# Mutating a minibinder against a Hint domain-containing protein

The target is a Hedgehog/Intein (Hint) domain-containing protein from the Rhizobium/Agrobacterium group.

Target sequence: MIDPFDTLSQPHPGTFSNALAITPDDNTDLAVVPSMIWLGTPGDVRITALNGETVTLKNPNRMSFLFLRGTRIHATGTTASDIVALW

Starting binder sequence: SRKLELDLAKQAVKDFERMVKRYRKKGVPESEVLEMIQMLARALVNQIANIDDKVTDGDVENYFAMIENAKSPEEVINILKGLLEIVDKN

The two are predicted to dock like this:
């Protein structure tokens, strides 16, 4: 069972117990709803949010962390790579 | 949409509040909680700035300085709430 709120009980600030590599996919939902994602190669991330809307989070300043709650990270529209869900 | 992106940022601040409460309950030293929240807050300021063109690079630098000078996690969270109120009105 994966519960993102359970990961918020971690013993150390700045660390997460749970990490899951994400392969962006237009047709597959995420196994977990993350609190944030880490981008090994920063870029834009296209997500479907919990309300069902799809949005491209633009990342012109190349942030390595994005804060989101979503059900899918799309291959189309995502230019970031090496994406890790943290919770 | 701009509204969705703003809601994601607002949810992030709520997540930060919960993280602060959890780490305090576990006895994490206040200085470590503050450092963690400062790091996350700077990332969130950048994310919010990407939502609203009216938030300039100079504004971001000012928010980074305010965050760096904060003396508690609550001060950092209030700084973020202030920024979100401004963006919400734009």
């Amino acid at each position: 069972m994966i519960d993102p709120f359970d990961t918020l009980s971690q013993p150390h600030p700045g660390t997460f117990s749970n990490a899951l590599a994400i392969t962006p996919d237009d047709n597959t939902d995420l196994a977990v709803v993350p609190s944030m994602i880490w981008l090994g190669t920063p870029g834009d991330v296209r997500i479907t949010a919990l309300n069902g809307e799809t949005v491209t989070l633009k990342n012109p300043n190349r942030m390595s962390f994005l804060f989101l709650r979503g059900t899918r990270i799309h291959a189309t529209g995502t230019t970031a790579s090496d994406i890790v869900a943290l919770w | 949409s701009r509204k969705l992106e703003l809601d994601l940022a607002k949810q992030a601040v709520k997540d930060f509040e919960r993280m602060v409460k959890r780490y305090r309950k576990k006895g994490v030293p206040e200085s470590e909680v503050l450092e963690m929240i400062q790091m996350l807050a700077r990332a969130l300021v950048n994310q919010i700035a990407n939502i609203d063109d009216k938030v300039t690079d100079g504004d971001v630098e000012n928010y980074f300085a305010m965050i760096e000078n904060a003396k508690s996690p609550e001060e950092v969270i209030n700084i973020l709430k202030g920024l979100l109120e401004i963006v919400d009105k734009n």

Every structure here is a prediction, and every binding outcome is computed from those structures rather than measured.

## Step 1: Glu5Met

Glu5, on the binder's first helix, rests against target Val55 and Leu57. Does methionine suit these hydrophobic strand residues better?

Result: The variant ranks lower, so the starting sequence remains the working design. The calculation cannot place the mutant reliably, leaving no contacts to explain why a plausible match fails.

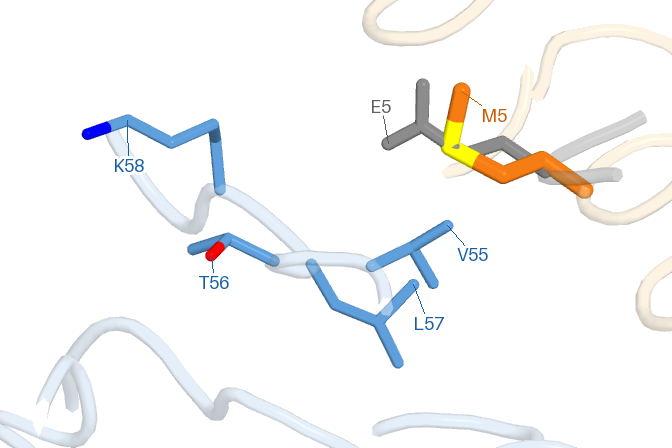
Glu5Met, with the old side chain in gray, the new one in orange, and target Val55, Thr56, Leu57 and Lys58 in blue. Here and below, any dashes link polar atoms that lie close in one sampled model; only those that persist from model to model count as bonds in the text.

## Step 2: Leu8Tyr + Arg22Leu

On the first helix, binder Leu8 grazes target Ile47, Leu57, Phe67, Leu68 and Arg69, while binder Arg22 has no consistent partner. What follows from adding a ring at one site and removing a charge at the other?

Result: Computed binding goes down, and the binder's placement becomes uncertain. Tyrosine may crowd the target, but the effects of the two mutations cannot be separated.

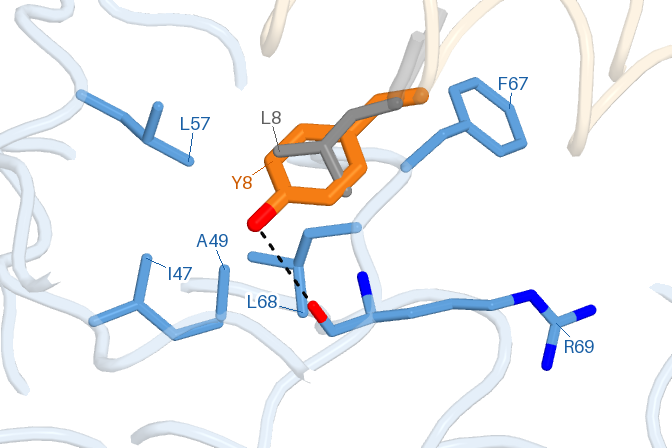
Leu8Tyr among target Ile47, Leu57, Phe67, Leu68 and Arg69.

## Step 3: Ala12Met

The binder's first helix sets the methyl group of Ala12 against target Phe67. Can a longer side chain make more of that ring?

Result: Methionine is strongly disfavored by the calculation, and no dependable complex emerges. Alanine probably allows a close approach that a larger residue obstructs.

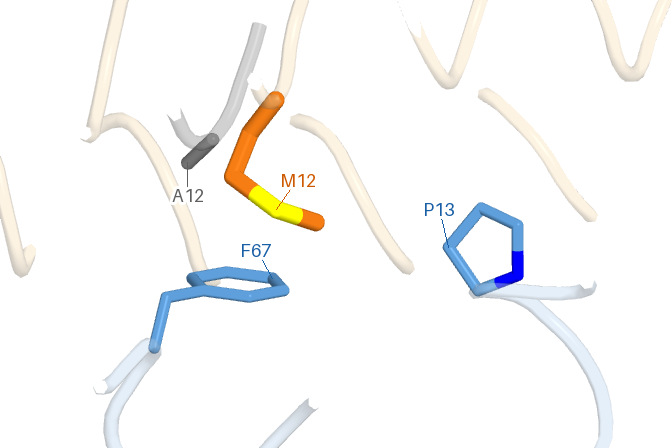
Ala12Met beside target Pro13 and Phe67.

## Step 4: Arg18Glu

Binder Arg18, also on the first helix, lies near the similarly positive target Arg69. What does reversing its charge do?

Result: The ranking is essentially unchanged, and the working design keeps arginine. Glutamate forms no lasting contact with the target, suggesting that charge here matters little.

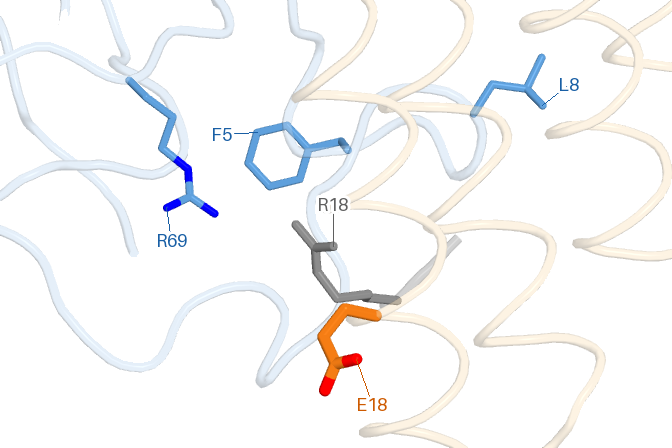
Arg18Glu with target Phe5, Leu8 and Arg69.

## Step 5: Gln47Ile + Asn50Asp

On the second helix, binder Gln47 lies against target Met63, Leu66 and Phe67 and hydrogen-bonds to the Phe67 backbone. Binder Asn50 touches target Pro60 and hydrogen-bonds to target Asn61 and the Lys58 backbone. Can isoleucine and aspartate take over?

Result: The pair ranks far lower, with no trustworthy bound arrangement. Neither new side chain normally donates a hydrogen bond, which may explain the loss, though either mutation could be responsible.

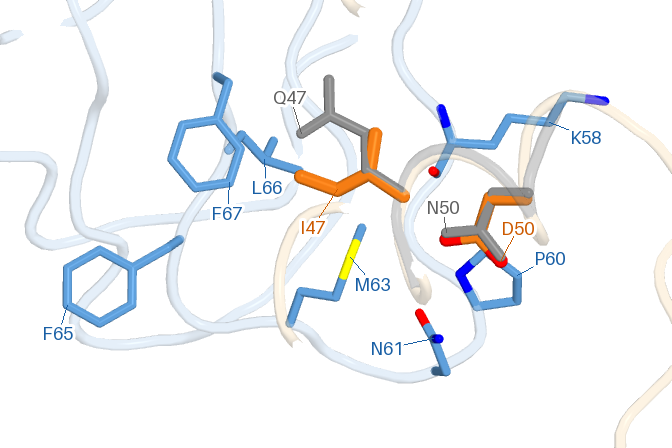
Gln47Ile + Asn50Asp laid onto the earlier design's pose, near target Lys58, Pro60, Asn61 and Phe67.

## Step 6: Ala12Leu + Phe16Trp

Binder Ala12 and Phe16, a turn apart on the first helix, both meet target Phe67. How does the design respond when both grow?

Result: Computed binding drops sharply, and the model cannot settle on a position for the binder. Crowding around the target ring would agree with Ala12Met, although tryptophan's share is unknown.

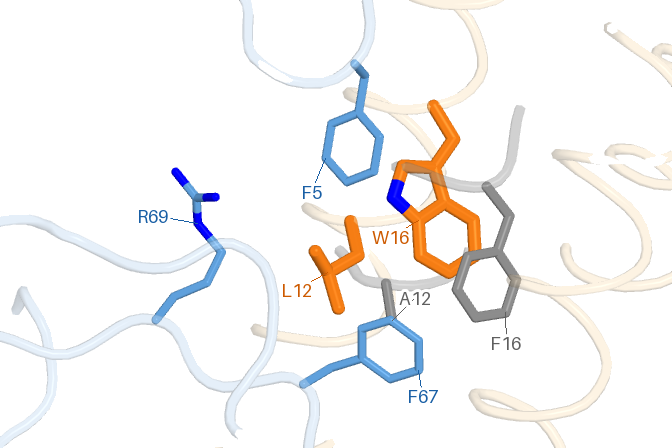
Ala12Leu + Phe16Trp with target Phe5, Phe67 and Arg69.

## Step 7: Gln47Phe

Binder Gln47 makes its backbone hydrogen bond amid hydrophobic target residues Met63, Leu66 and Phe67. Would an aromatic ring serve better there?

Result: Phenylalanine is predicted to impair binding severely, and its contacts cannot be assigned. The likely costs are added bulk and the missing hydrogen bond, since a target backbone needs polar partners even in greasy surroundings.

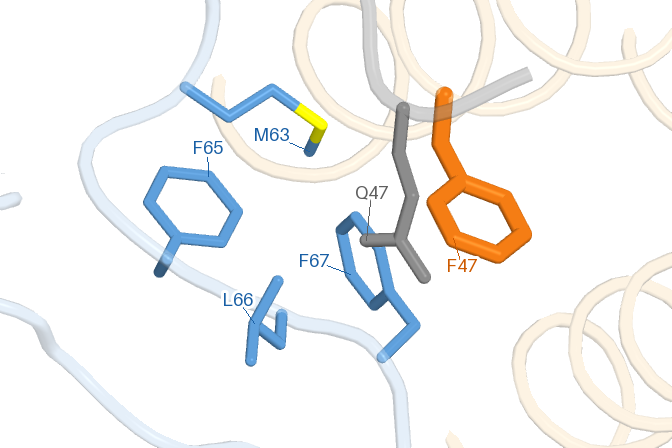
Gln47Phe beside target Met63, Phe65, Leu66 and Phe67.

## Step 8: Tyr23Lys

Late in the first helix, binder Tyr23 brushes target Pro13 and Thr15. What happens when a flexible, charged chain replaces its ring?

Result: The variant ranks higher and becomes the working design. Lysine only skims the target loop at Gly14 and Thr15, so contacts do not explain the gain. It may simply suit a wet interface edge better.

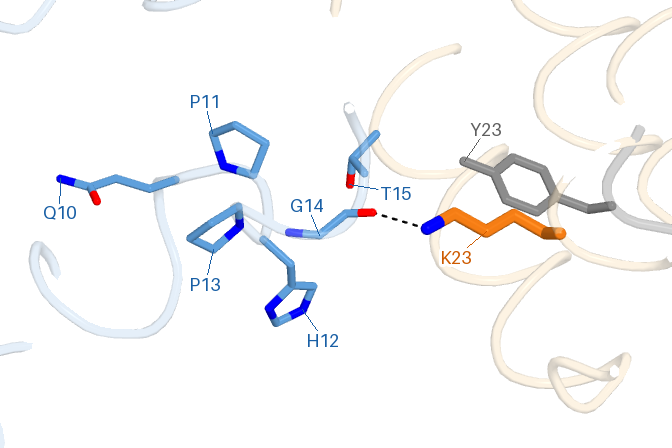
Tyr23Lys alongside the target stretch from Gln10 to Thr15.

## Step 9: Glu5Met

With Lys23 in the binder, its Glu5 still leans on target Val55 and Leu57. How does methionine fare in this background?

Result: The calculation again disfavors it. This time the model places methionine against target Leu57 but not Val55, and that narrower contact may contribute.

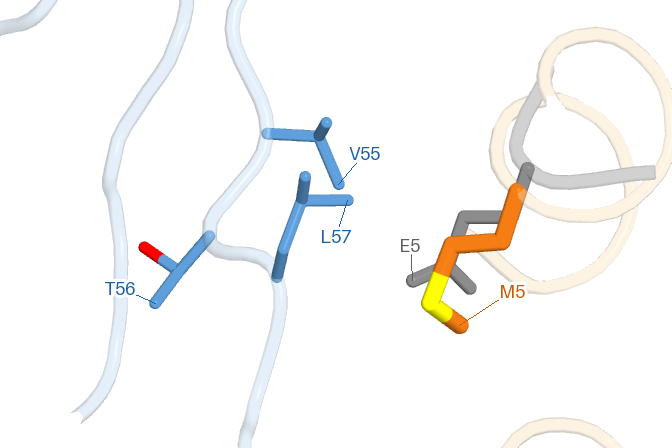
Glu5Met next to target Val55, Thr56 and Leu57.

## Step 10: Ser1Tyr

Ser1, at the binder's nonhelical tip, hydrogen-bonds to target Glu53. Can tyrosine, which also carries a hydroxyl, do the same job?

Result: The mutant ranks far lower and has no reliable docking position. Tyrosine holds its hydroxyl much farther from the backbone and probably cannot reproduce serine's geometry.

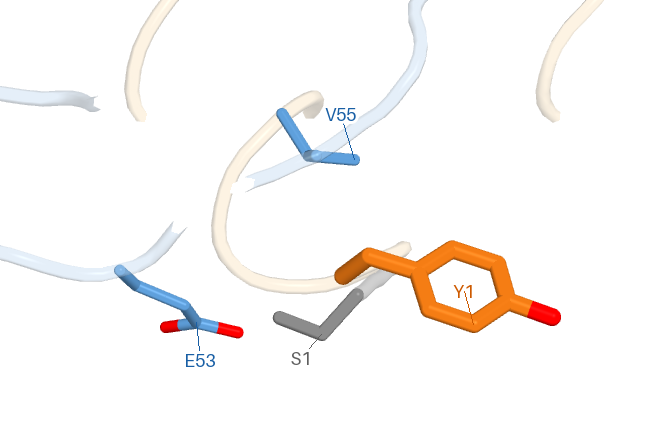
Ser1Tyr superimposed on the earlier design's pose, with target Glu53 and Val55.

## Step 11: Gln47Asp

Binder Gln47 reaches between target Met63 and Leu66 to the Phe67 backbone. Is a different polar residue enough?

Result: Computed binding falls steeply, and the complex is poorly defined. Aspartate is shorter, charged and unable to donate a hydrogen bond. Isoleucine and phenylalanine also lack a donor, which points to glutamine's amide as the useful feature.

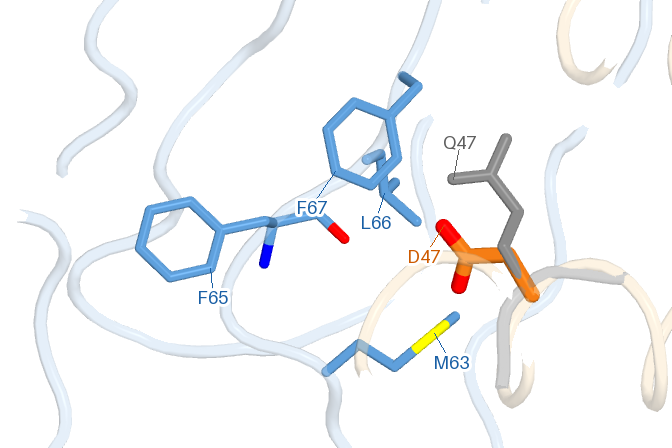
Gln47Asp overlaid on the earlier design's pose, with target Met63, Phe65, Leu66 and Phe67.

## Step 12: Glu5Met + Asn50Gly

Binder Glu5 contacts target Val55 and Leu57, while binder Asn50 touches target Pro60 and hydrogen-bonds to the same loop at Lys58 and Asn61. What comes of pairing methionine with the removal of that asparagine side chain?

Result: The pair is predicted to improve binding greatly, and both mutations join Tyr23Lys in the working design. Methionine rests on target Val55, and glycine just grazes target Lys58 and Pro60.

The binder also shifts. Its Met39 and Ala43 now meet target Phe65, and its Ser1 backbone hydrogen-bonds to target Glu53. Its Gln47 loses packing against target Met63 and Phe67 but keeps the backbone hydrogen bond.

Because Glu5Met alone ranks lower in this background, the gain appears to need Asn50Gly, perhaps because it makes room for the shift. Whether glycine would suffice alone is untested.

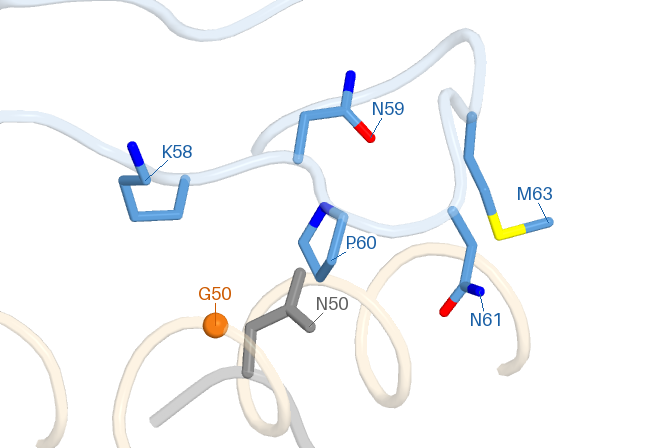
Asn50Gly facing target Lys58, Asn59, Pro60, Asn61 and Met63.

## Step 13: Met36Leu

Met36, on the binder's second helix, makes only glancing contact with target Thr15. Does a conservative swap to leucine matter?

Result: The variant ranks lower. Leucine keeps the same faint contact, so the interface offers no clear explanation.

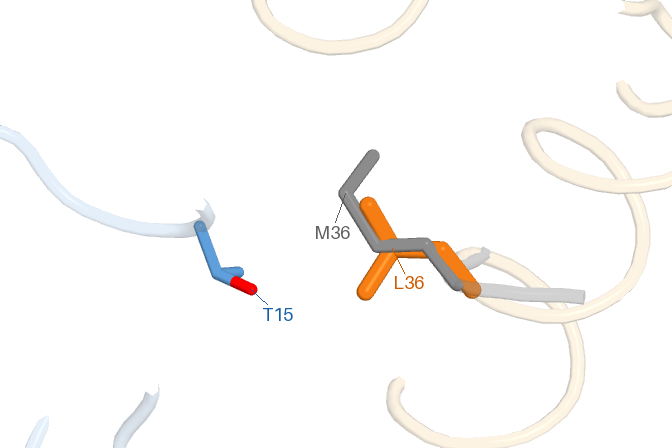
Met36Leu near target Thr15.

## Step 14: Arg42Ile + Gly50Asp

On the second helix, binder Arg42 lightly touches target Met63, and binder Gly50 skirts target Lys58 and Pro60. Could isoleucine pair with the methionine, and aspartate with the lysine?

Result: The calculation strongly disfavors the pair and finds no convincing placement. Aspartate may fill space that the shifted binder needs, but it is never tested alone, and Arg42Ile could contribute.

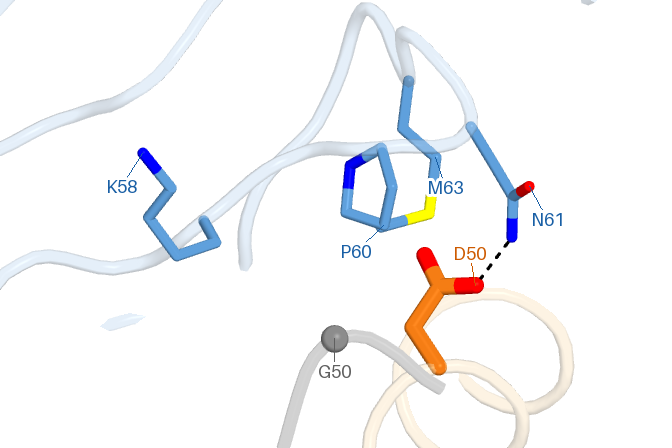
Gly50Asp with target Lys58, Pro60, Asn61 and Met63.

## Step 15: Leu4Lys + Met39Tyr

Binder Leu4, on the first helix, nestles against target Ala49, Glu53 and Val55. On the second, binder Met39 meets target Phe65. What do a positive charge and an aromatic ring bring to these sites?

Result: Computed binding goes far down. Lysine touches target Ala49, Asn51 and Glu53 but leaves Val55. Tyrosine stays on target Phe65, while binder Ala43 loses that contact. Poorer hydrophobic packing at either site could be the cause.

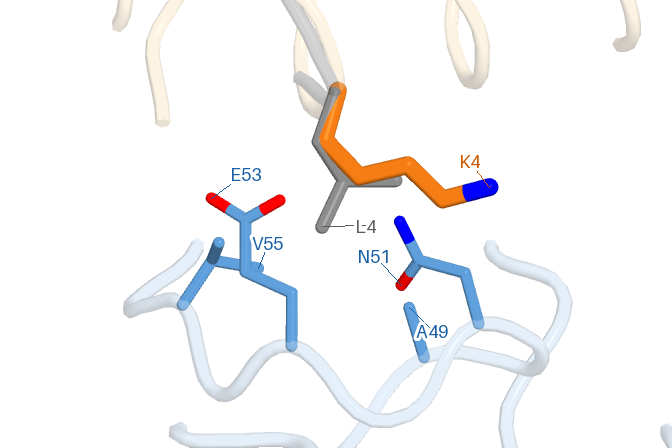
Leu4Lys among target Ala49, Asn51, Glu53 and Val55.

## Step 16: Leu44Met

From the second helix, binder Leu44 presses on target Phe67. Can unbranched methionine fill the same role?

Result: The mutant ranks far lower, and its bound position is unresolved. The fit probably depends on leucine's shape as well as its hydrophobicity.

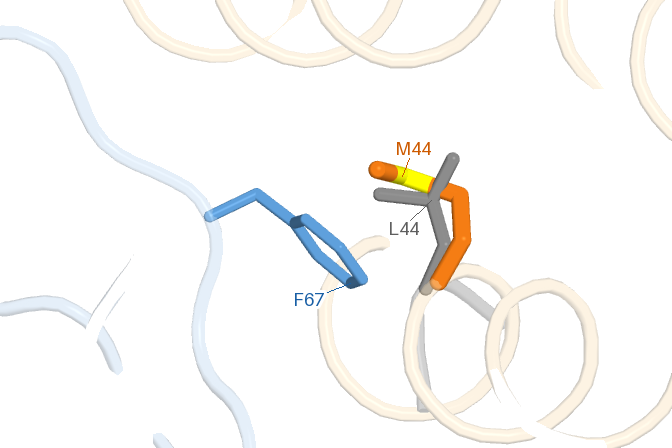
Leu44Met beside target Phe67.

## The final design: Glu5Met + Tyr23Lys + Asn50Gly

The best design overall comes from step 12. It ranks far higher than the start, and its interface is predicted with confidence.

Final binder sequence: SRKLMLDLAKQAVKDFERMVKRKRKKGVPESEVLEMIQMLARALVNQIAGIDDKVTDGDVENYFAMIENAKSPEEVINILKGLLEIVDKN

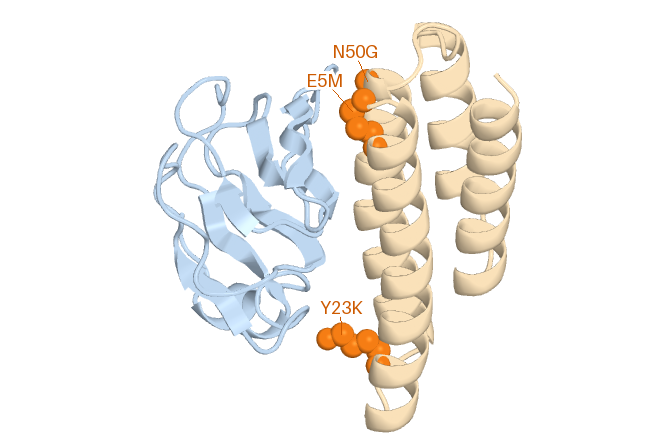
The final complex, with the target in pale blue, the binder in pale orange and the side chains that differ from the start as orange spheres.

## What this target wants from a binder

The predictions favor a close hydrophobic fit around target Phe67, supplied by binder Ala12, Phe16, Leu40, Ala43 and Leu44. Binder Met39, Leu40 and Ala43 extend that surface over target Phe65. Enlarging binder Ala12 or trading Leu44 for methionine is strongly disfavored.

Two polar binder residues appear important: Gln47, whose amide bonds to the target Phe67 backbone, and the small Ser1 at target Glu53. Every replacement tried at either ranks far lower. The best model also keeps binder Leu4 against target Ala49 and Val55, and an untested salt bridge from binder Asp15 to target Arg69.

At the binder's edges, the calculation prefers lysine to tyrosine at position 23 and methionine to leucine at 36. It favors glycine at 50 together with methionine at 5, but disfavors that methionine without the glycine, as well as both pairs containing Asp50. Overall, the predictions favor leaving room for a close approach and avoiding extra bulk where the surfaces already meet.